A binder for this site on a ThiS family protein had to solve two chemical problems at once: covering exposed nonpolar side chains, and accommodating positively charged arginines nearby. The binder was a 92-residue minibinder. Every structure and every shift in binding described here came from computation, with nothing measured.

Target sequence: MPTSYVRLPAGMAAPGGGREVACHGATVGEVIDEAITVEPRMRARIFREDGRRFAGIFLNGRNINALDGMDTAVSDGDRLSVVPPLSGG

Starting binder: SEVRRLARKIFNKFQKYFLIEADDIEEAKIYAKNLVFSVKSRVEEFIKNGRIEDAKLFVRIHLREFKEFAKNFEKGAFDEVIKEFEEIEKNV

Structure prediction before any mutation:
């Protein structure tokens, strides 16, 4: 099971911890689910109440919308960033 | 105009999130690429609705503002992002 690193938003990092959380999963979706288990406040930053994703997710600098979305495969050492939408949708 | 106000609003949100969240150059590039994605999406919507001149204006404003923004960083740090904006503009 690959290990990926999910960057926490500013202000969520625990004292003495980095802004990244090591997460396990084969896909972006699985990795994000684990990140939410570690830091539940991430859920509201990524998903609306109905489960629809509104945040941008970048895998190694590439928007997953240009890949396979939440089903995008990950590899050991991959880095994910969660960013707020800019176009109001 | 509506297009100018929308472009200013989106760029200001980009700057705000960038300043709050980006701690190093690699994260900074992620936030800049998020702006590119948002601009490309809006340009495509303008084109779909027959608003070609609005699409050109929208990307031109963002390219101009981003080039000025990029001057605050080491030379060349955002060359790839600038190239992406230029490609969007070229394809309108």
């Amino acid at each position: 099971m690959p290990t990926s690193y999910v960057r926490l938003p500013a202000g969520m990092a625990a004292p003495g911890g980095g802004r990244e959380v090591a997460c396990h999963g084969a896909t972006v979706g699985e990795v994000i689910d684990e990140a939410i288990t570690v830091e539940p406040r991430m859920r509201a930053r990524i998903f609306r109440e109905d489960g629809r994703r509104f945040a941008g997710i970048f895998l190694n600098g590439r928007n997953i919308n240009a890949l396979d979305g939440m089903d995008t495969a990950v590899s050991d050492g991959d880095r994910l960033s969660v960013v707020p939408p800019l176009s109001g949708g | 105009s509506e297009v100018r106000r929308l472009a200013r609003k989106i760029f200001n949100k980009f700057q705000k999130y960038f300043l709050i969240e980006a701690d190093d150059i690699e994260e900074a590039k992620i936030y800049a690429k998020n702006l590119v994605f948002s601009v490309k999406s809006r340009v495509e919507e303008f084109i779909k609705n027959g608003r070609i001149e609005d699409a050109k204006l929208f990307v031109r404003i963002h390219l101009r503002e981003f080039k000025e923004f990029a001057k605050n960083f080491e030379k060349g740090a955002f060359d790839e992002v600038i190239k992406e904006f230029e490609e969007i503009e070229k394809n309108v």

Two binder helices and the loop between them faced the site. The binder's Ile10, Phe14, Tyr17, Leu35 and Ser38 gathered around the target's Leu86, in a loop near its C-terminus, while binder acids met the target's Arg7 and Arg19. Each variant was compared with the working design, the best found up to that point.

The first mutation was E27W, in the binder's second helix, where Glu27 lay against the target's Arg7, formed a salt bridge with it and hydrogen-bonded to Ser81. With tryptophan there, the binder was predicted to bind worse. No reliable bound arrangement emerged, plausibly because a bulky, neutral ring could not replace the charge pair.

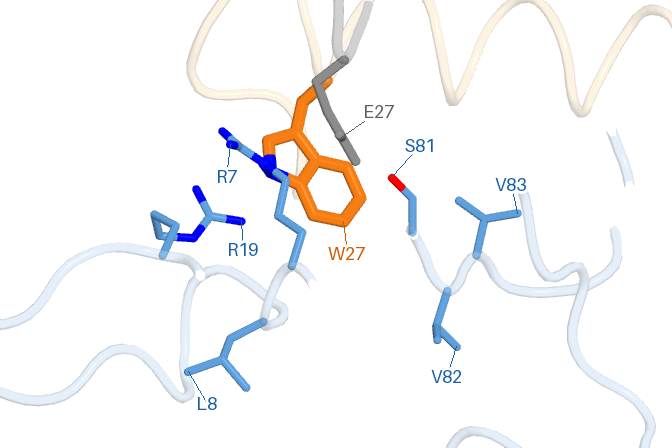
E27W, with the old side chain in gray, the new one in orange, and target residues including Arg7, Arg19 and Ser81 in blue. Here and below, any dashes link polar atoms that lie close in one sampled model; the text follows the consensus of the predictions, so the two can differ.

E21D shortened an acid in the first helix. Glu21 touched the target's Ala10, hydrogen-bonded to its backbone, and held Arg19 through a salt bridge and a backbone hydrogen bond. The mutation seemed neutral for predicted binding and was not kept. Asp21 retained the salt bridge and the Ala10 hydrogen bond, and its backbone bond now went to Arg7, suggesting that either acid could serve.

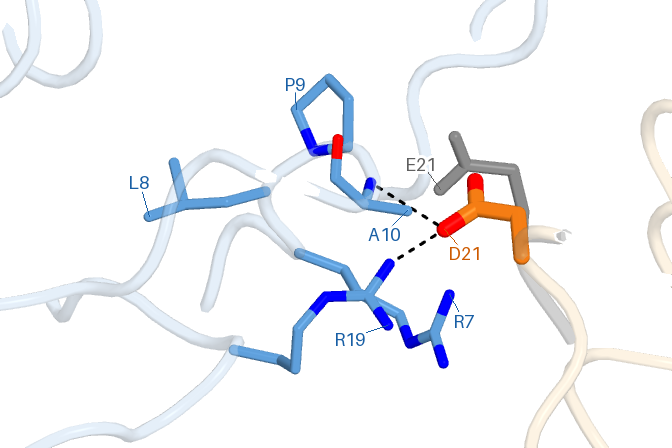
E21D beside the target's Arg7, Ala10 and Arg19.

In the second helix, S38V replaced a serine resting against the target's Leu86. This variant was dropped, with weaker predicted binding. Its placement on the target was uncertain, so losing the hydroxyl was only a possible explanation.

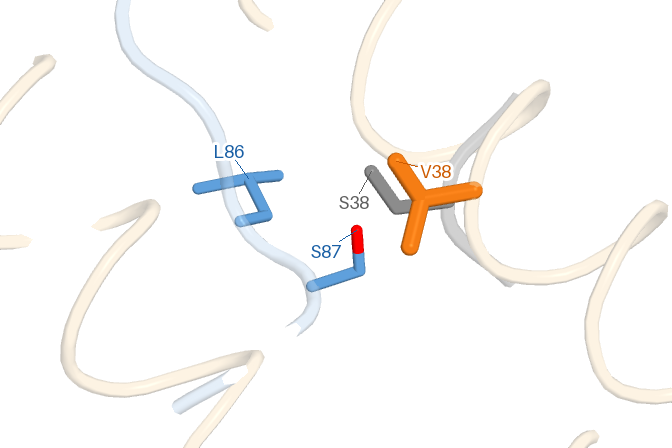
S38V near the target's Leu86 and Ser87.

I20K put a charge in the first helix, where Ile20 only grazed the target's Ala10. Given lysine, the binder was expected to bind no differently, and the working design stood. Lys20 also just brushed Ala10, and the binder's Glu21 stopped packing there. Position 20 was probably too peripheral to matter much.

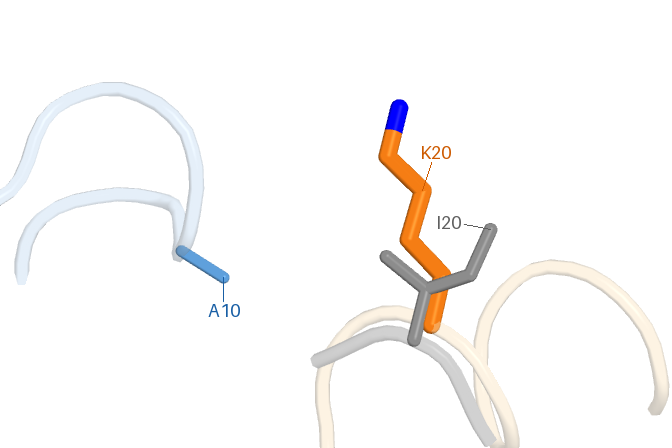
I20K next to the target's Ala10.

S38T added a methyl group to the serine lying against the target's Leu86. This appeared to help predicted binding, and the variant became the working design. Thr38 still touched Leu86, and the binder's Lys13 now did too. Threonine is close to valine in shape, so its advantage likely came from adding nonpolar surface while keeping the hydroxyl.

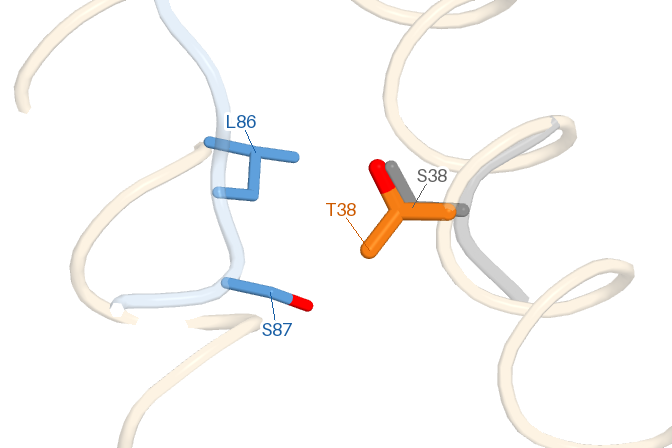
S38T near the target's Leu86 and Ser87.

I10L moved the branch point of a first-helix side chain that packed against the target's Leu86. The variant was set aside because its computed binding was poorer. The model could not settle on a complex, hinting that shape mattered here as well as hydrophobicity.

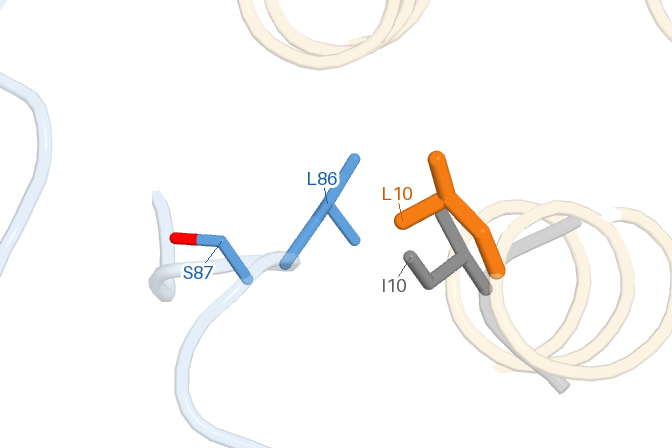
I10L alongside the target's Leu86 and Ser87.

E21W replaced the acid that engaged the target's Ala10 and Arg19. Carrying it, the binder was predicted to bind less well. Trp21 only packed against Ala10. The binder's Glu27 picked up Arg19 but let go of Ser81, and Asp23 lost Arg7, so removing one acid apparently disturbed the wider polar network.

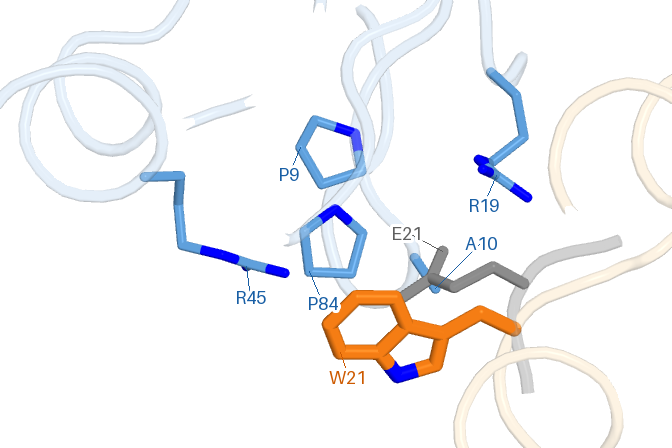
E21W among the target's Pro9, Ala10, Arg19 and Pro84.

E21L tried a smaller nonpolar residue in place of that same partner of Ala10 and Arg19. It looked harmful to modelled binding. Leu21 leaned on the target's Pro84, the network rearranged as it had with tryptophan, and the binder's Ile10 lost Leu86. Together, the substitutions at position 21 suggested that the carboxylate mattered more than side-chain length.

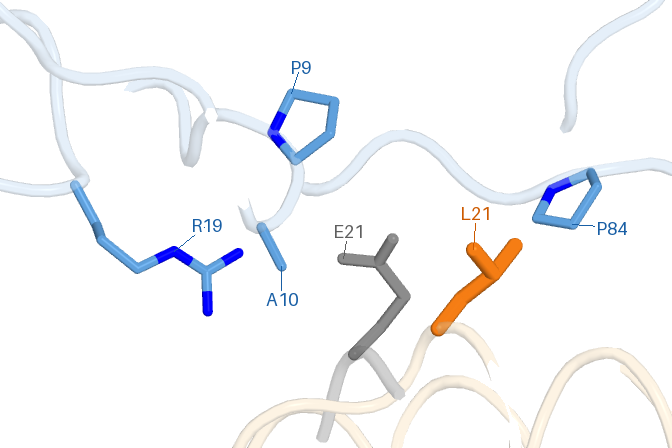
E21L with the target's Ala10, Arg19 and Pro84.

T38Q lengthened the side chain where Thr38 touched the target's Leu86. The variant was discarded, being predicted to bind worse. It gave no dependable pose. Glutamine is polar but long, and the position seemed to prefer a compact residue bearing a hydroxyl.

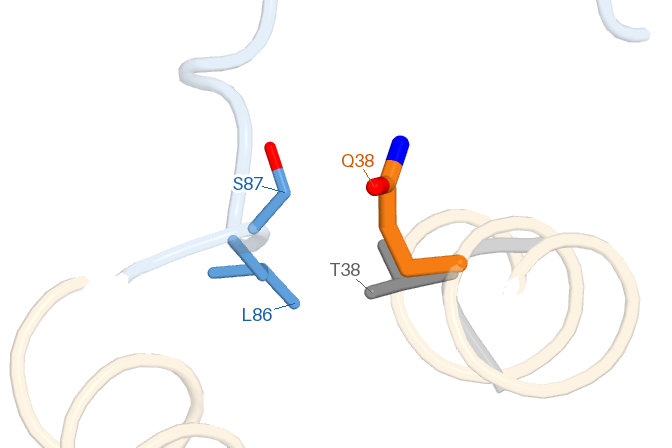
T38Q beside the target's Leu86 and Ser87.

F14V shrank a first-helix residue whose ring lay against the target's Leu86. With valine, the binder was expected to bind far worse. No convincing complex formed in the model, probably because valine left a gap in the nonpolar wall around Leu86.

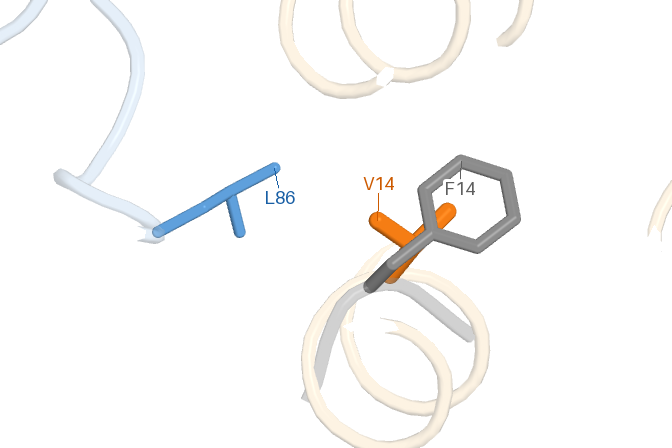
F14V next to the target's Leu86.

D23W changed the loop between the helices, where Asp23 formed salt bridges with the target's Arg7 and Arg19. It seemed to hurt predicted binding. Trp23 found no lasting contact, and the binder's Glu27 lost its hydrogen bond to Ser81. The likely cost was an acid that had served both arginines.

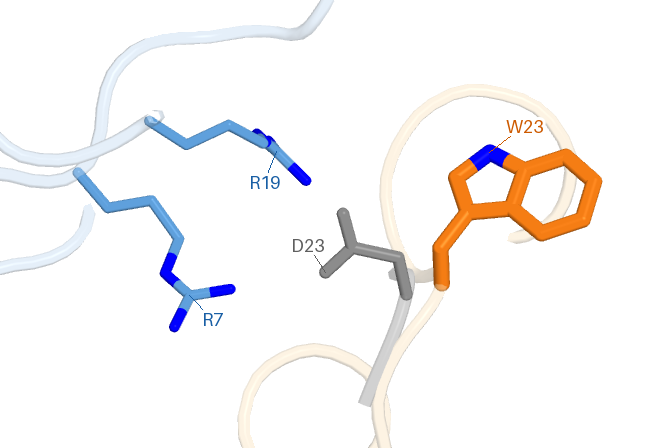
D23W with the target's Arg7 and Arg19.

L35A trimmed a second-helix leucine packed against the target's Leu86. This variant was rejected, with much weaker computed binding. Its position on the target was unresolved, and alanine was presumably too short to complete the pocket.

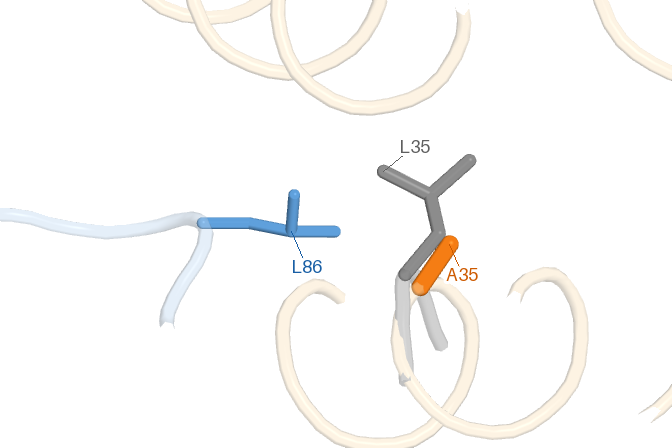
L35A near the target's Leu86.

Y31R replaced a second-helix tyrosine resting on the target's Val83. Given arginine, the binder was predicted to bind more weakly. Arg31 touched Pro84 instead and the binder shifted, separating its Ile10 from Leu86 and breaking Glu21's hydrogen bonds to Ala10 and Arg19. The ring may have helped seat the helices in a way that a flexible cation could not.

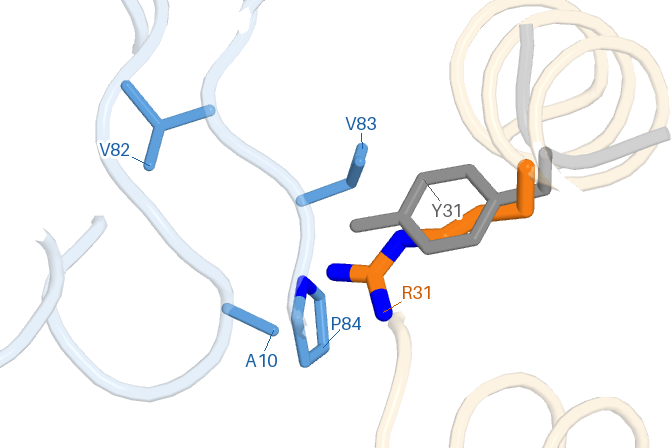
Y31R beside the target's Ala10, Val83 and Pro84.

K9R exchanged one positive residue for another in the first helix, where Lys9 had no consistent contact with the target. It appeared to improve predicted binding and joined S38T in the working design. Arg9 made no consistent contact either, and the binder's Glu21 stopped packing against Ala10. The contacts did not explain the gain.

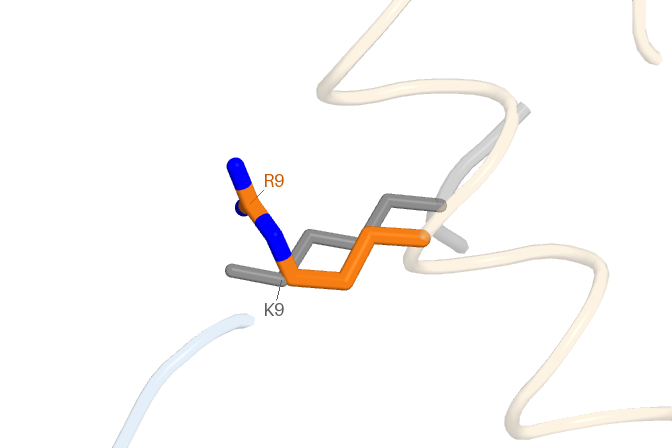
K9R, with no target residue close enough to be drawn.

L35Y put a larger, aromatic residue in place of the leucine touching the target's Leu86. The variant was dropped for poorer modelled binding. Tyr35 still reached Leu86, but the binder's Asn34 lost its hydrogen bond to the Pro84 backbone. With alanine apparently too small and tyrosine perhaps too large, leucine seemed the best fit of those tried.

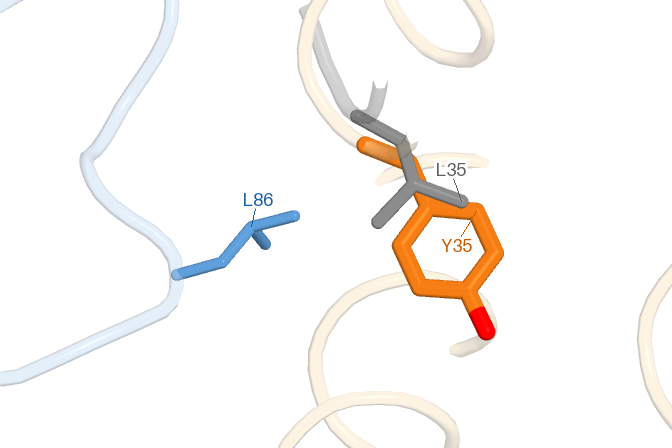
L35Y against the target's Leu86.

F37W enlarged a second-helix ring that, in the working design, only skimmed the target's Asn63 and Asn65. With tryptophan, the binder was expected to bind better, and the mutation was carried forward. Trp37 packed against both asparagines and also Ala66. The broader ring probably reached surface that phenylalanine could not cover.

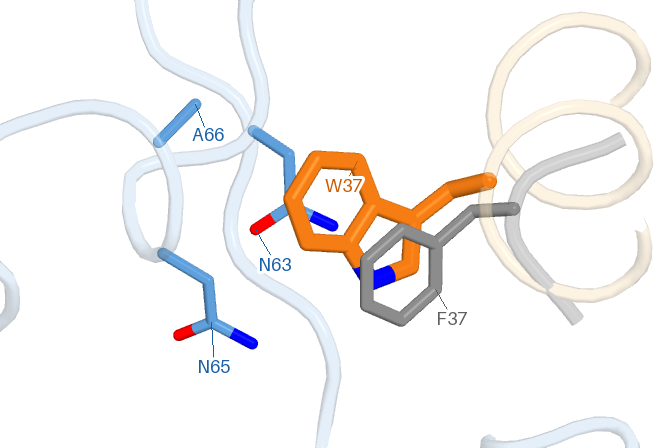
F37W with the target's Asn63, Asn65 and Ala66.

K33F replaced a second-helix lysine in faint contact with the target's Phe58 and Gly61. It looked detrimental to predicted binding and was not kept. Phe33 merely grazed Phe58, so the binder may have traded a well-solvated charge for an exposed ring with little to pack against.

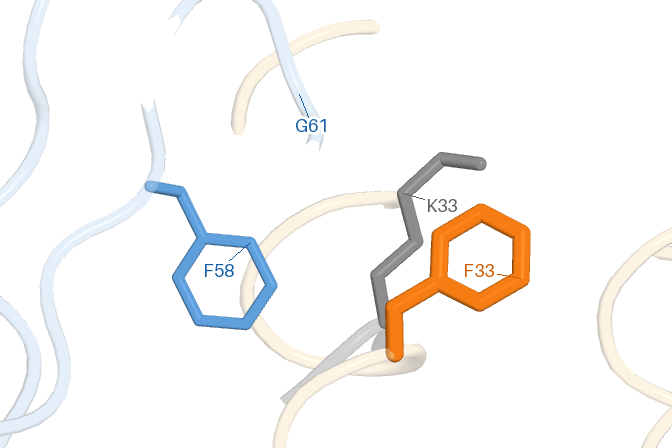
K33F near the target's Phe58 and Gly61.

The best design overall carried S38T, K9R and F37W. It was predicted to bind far better than the starting binder, and its interface was modelled with confidence.

Final binder: SEVRRLARRIFNKFQKYFLIEADDIEEAKIYAKNLVWTVKSRVEEFIKNGRIEDAKLFVRIHLREFKEFAKNFEKGAFDEVIKEFEEIEKNV

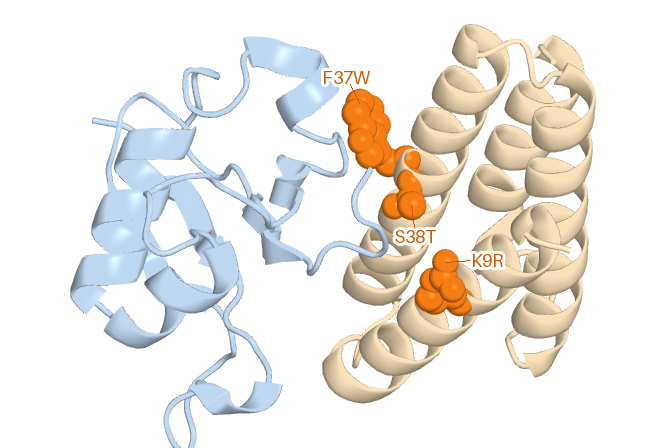
The whole final complex, with the target in pale blue, the binder in pale orange and the side chains that differ from the start as orange spheres.

The predictions favored, above all, a closely fitted pocket for the target's Leu86. On the binder, that meant isoleucine at 10, a large ring at 14, leucine at 35 and a compact, hydroxyl-bearing threonine at 38, with Lys13 and Tyr17 also in contact. Shrinking Phe14 or Leu35 cost the most. Alongside, the binder's Ile30, Tyr31 and Asn34 covered the patch around the target's Phe58, Val83 and Pro84, and tryptophan at 37 suited the Asn63, Asn65 and Ala66 surface. Arginine was favored at 9, for reasons that remained unclear.

The target's Arg7 and Arg19 called for acids at binder positions 21, 23 and 27, with either glutamate or aspartate at 21, and Asp24 also paired with Arg7 in the final model. The predictions argued against replacing the acids at 21, 23 or 27 with hydrophobic residues, loosening or crowding the Leu86 pocket, exchanging Tyr31 for arginine, or placing a ring at 33, where it barely reached the target.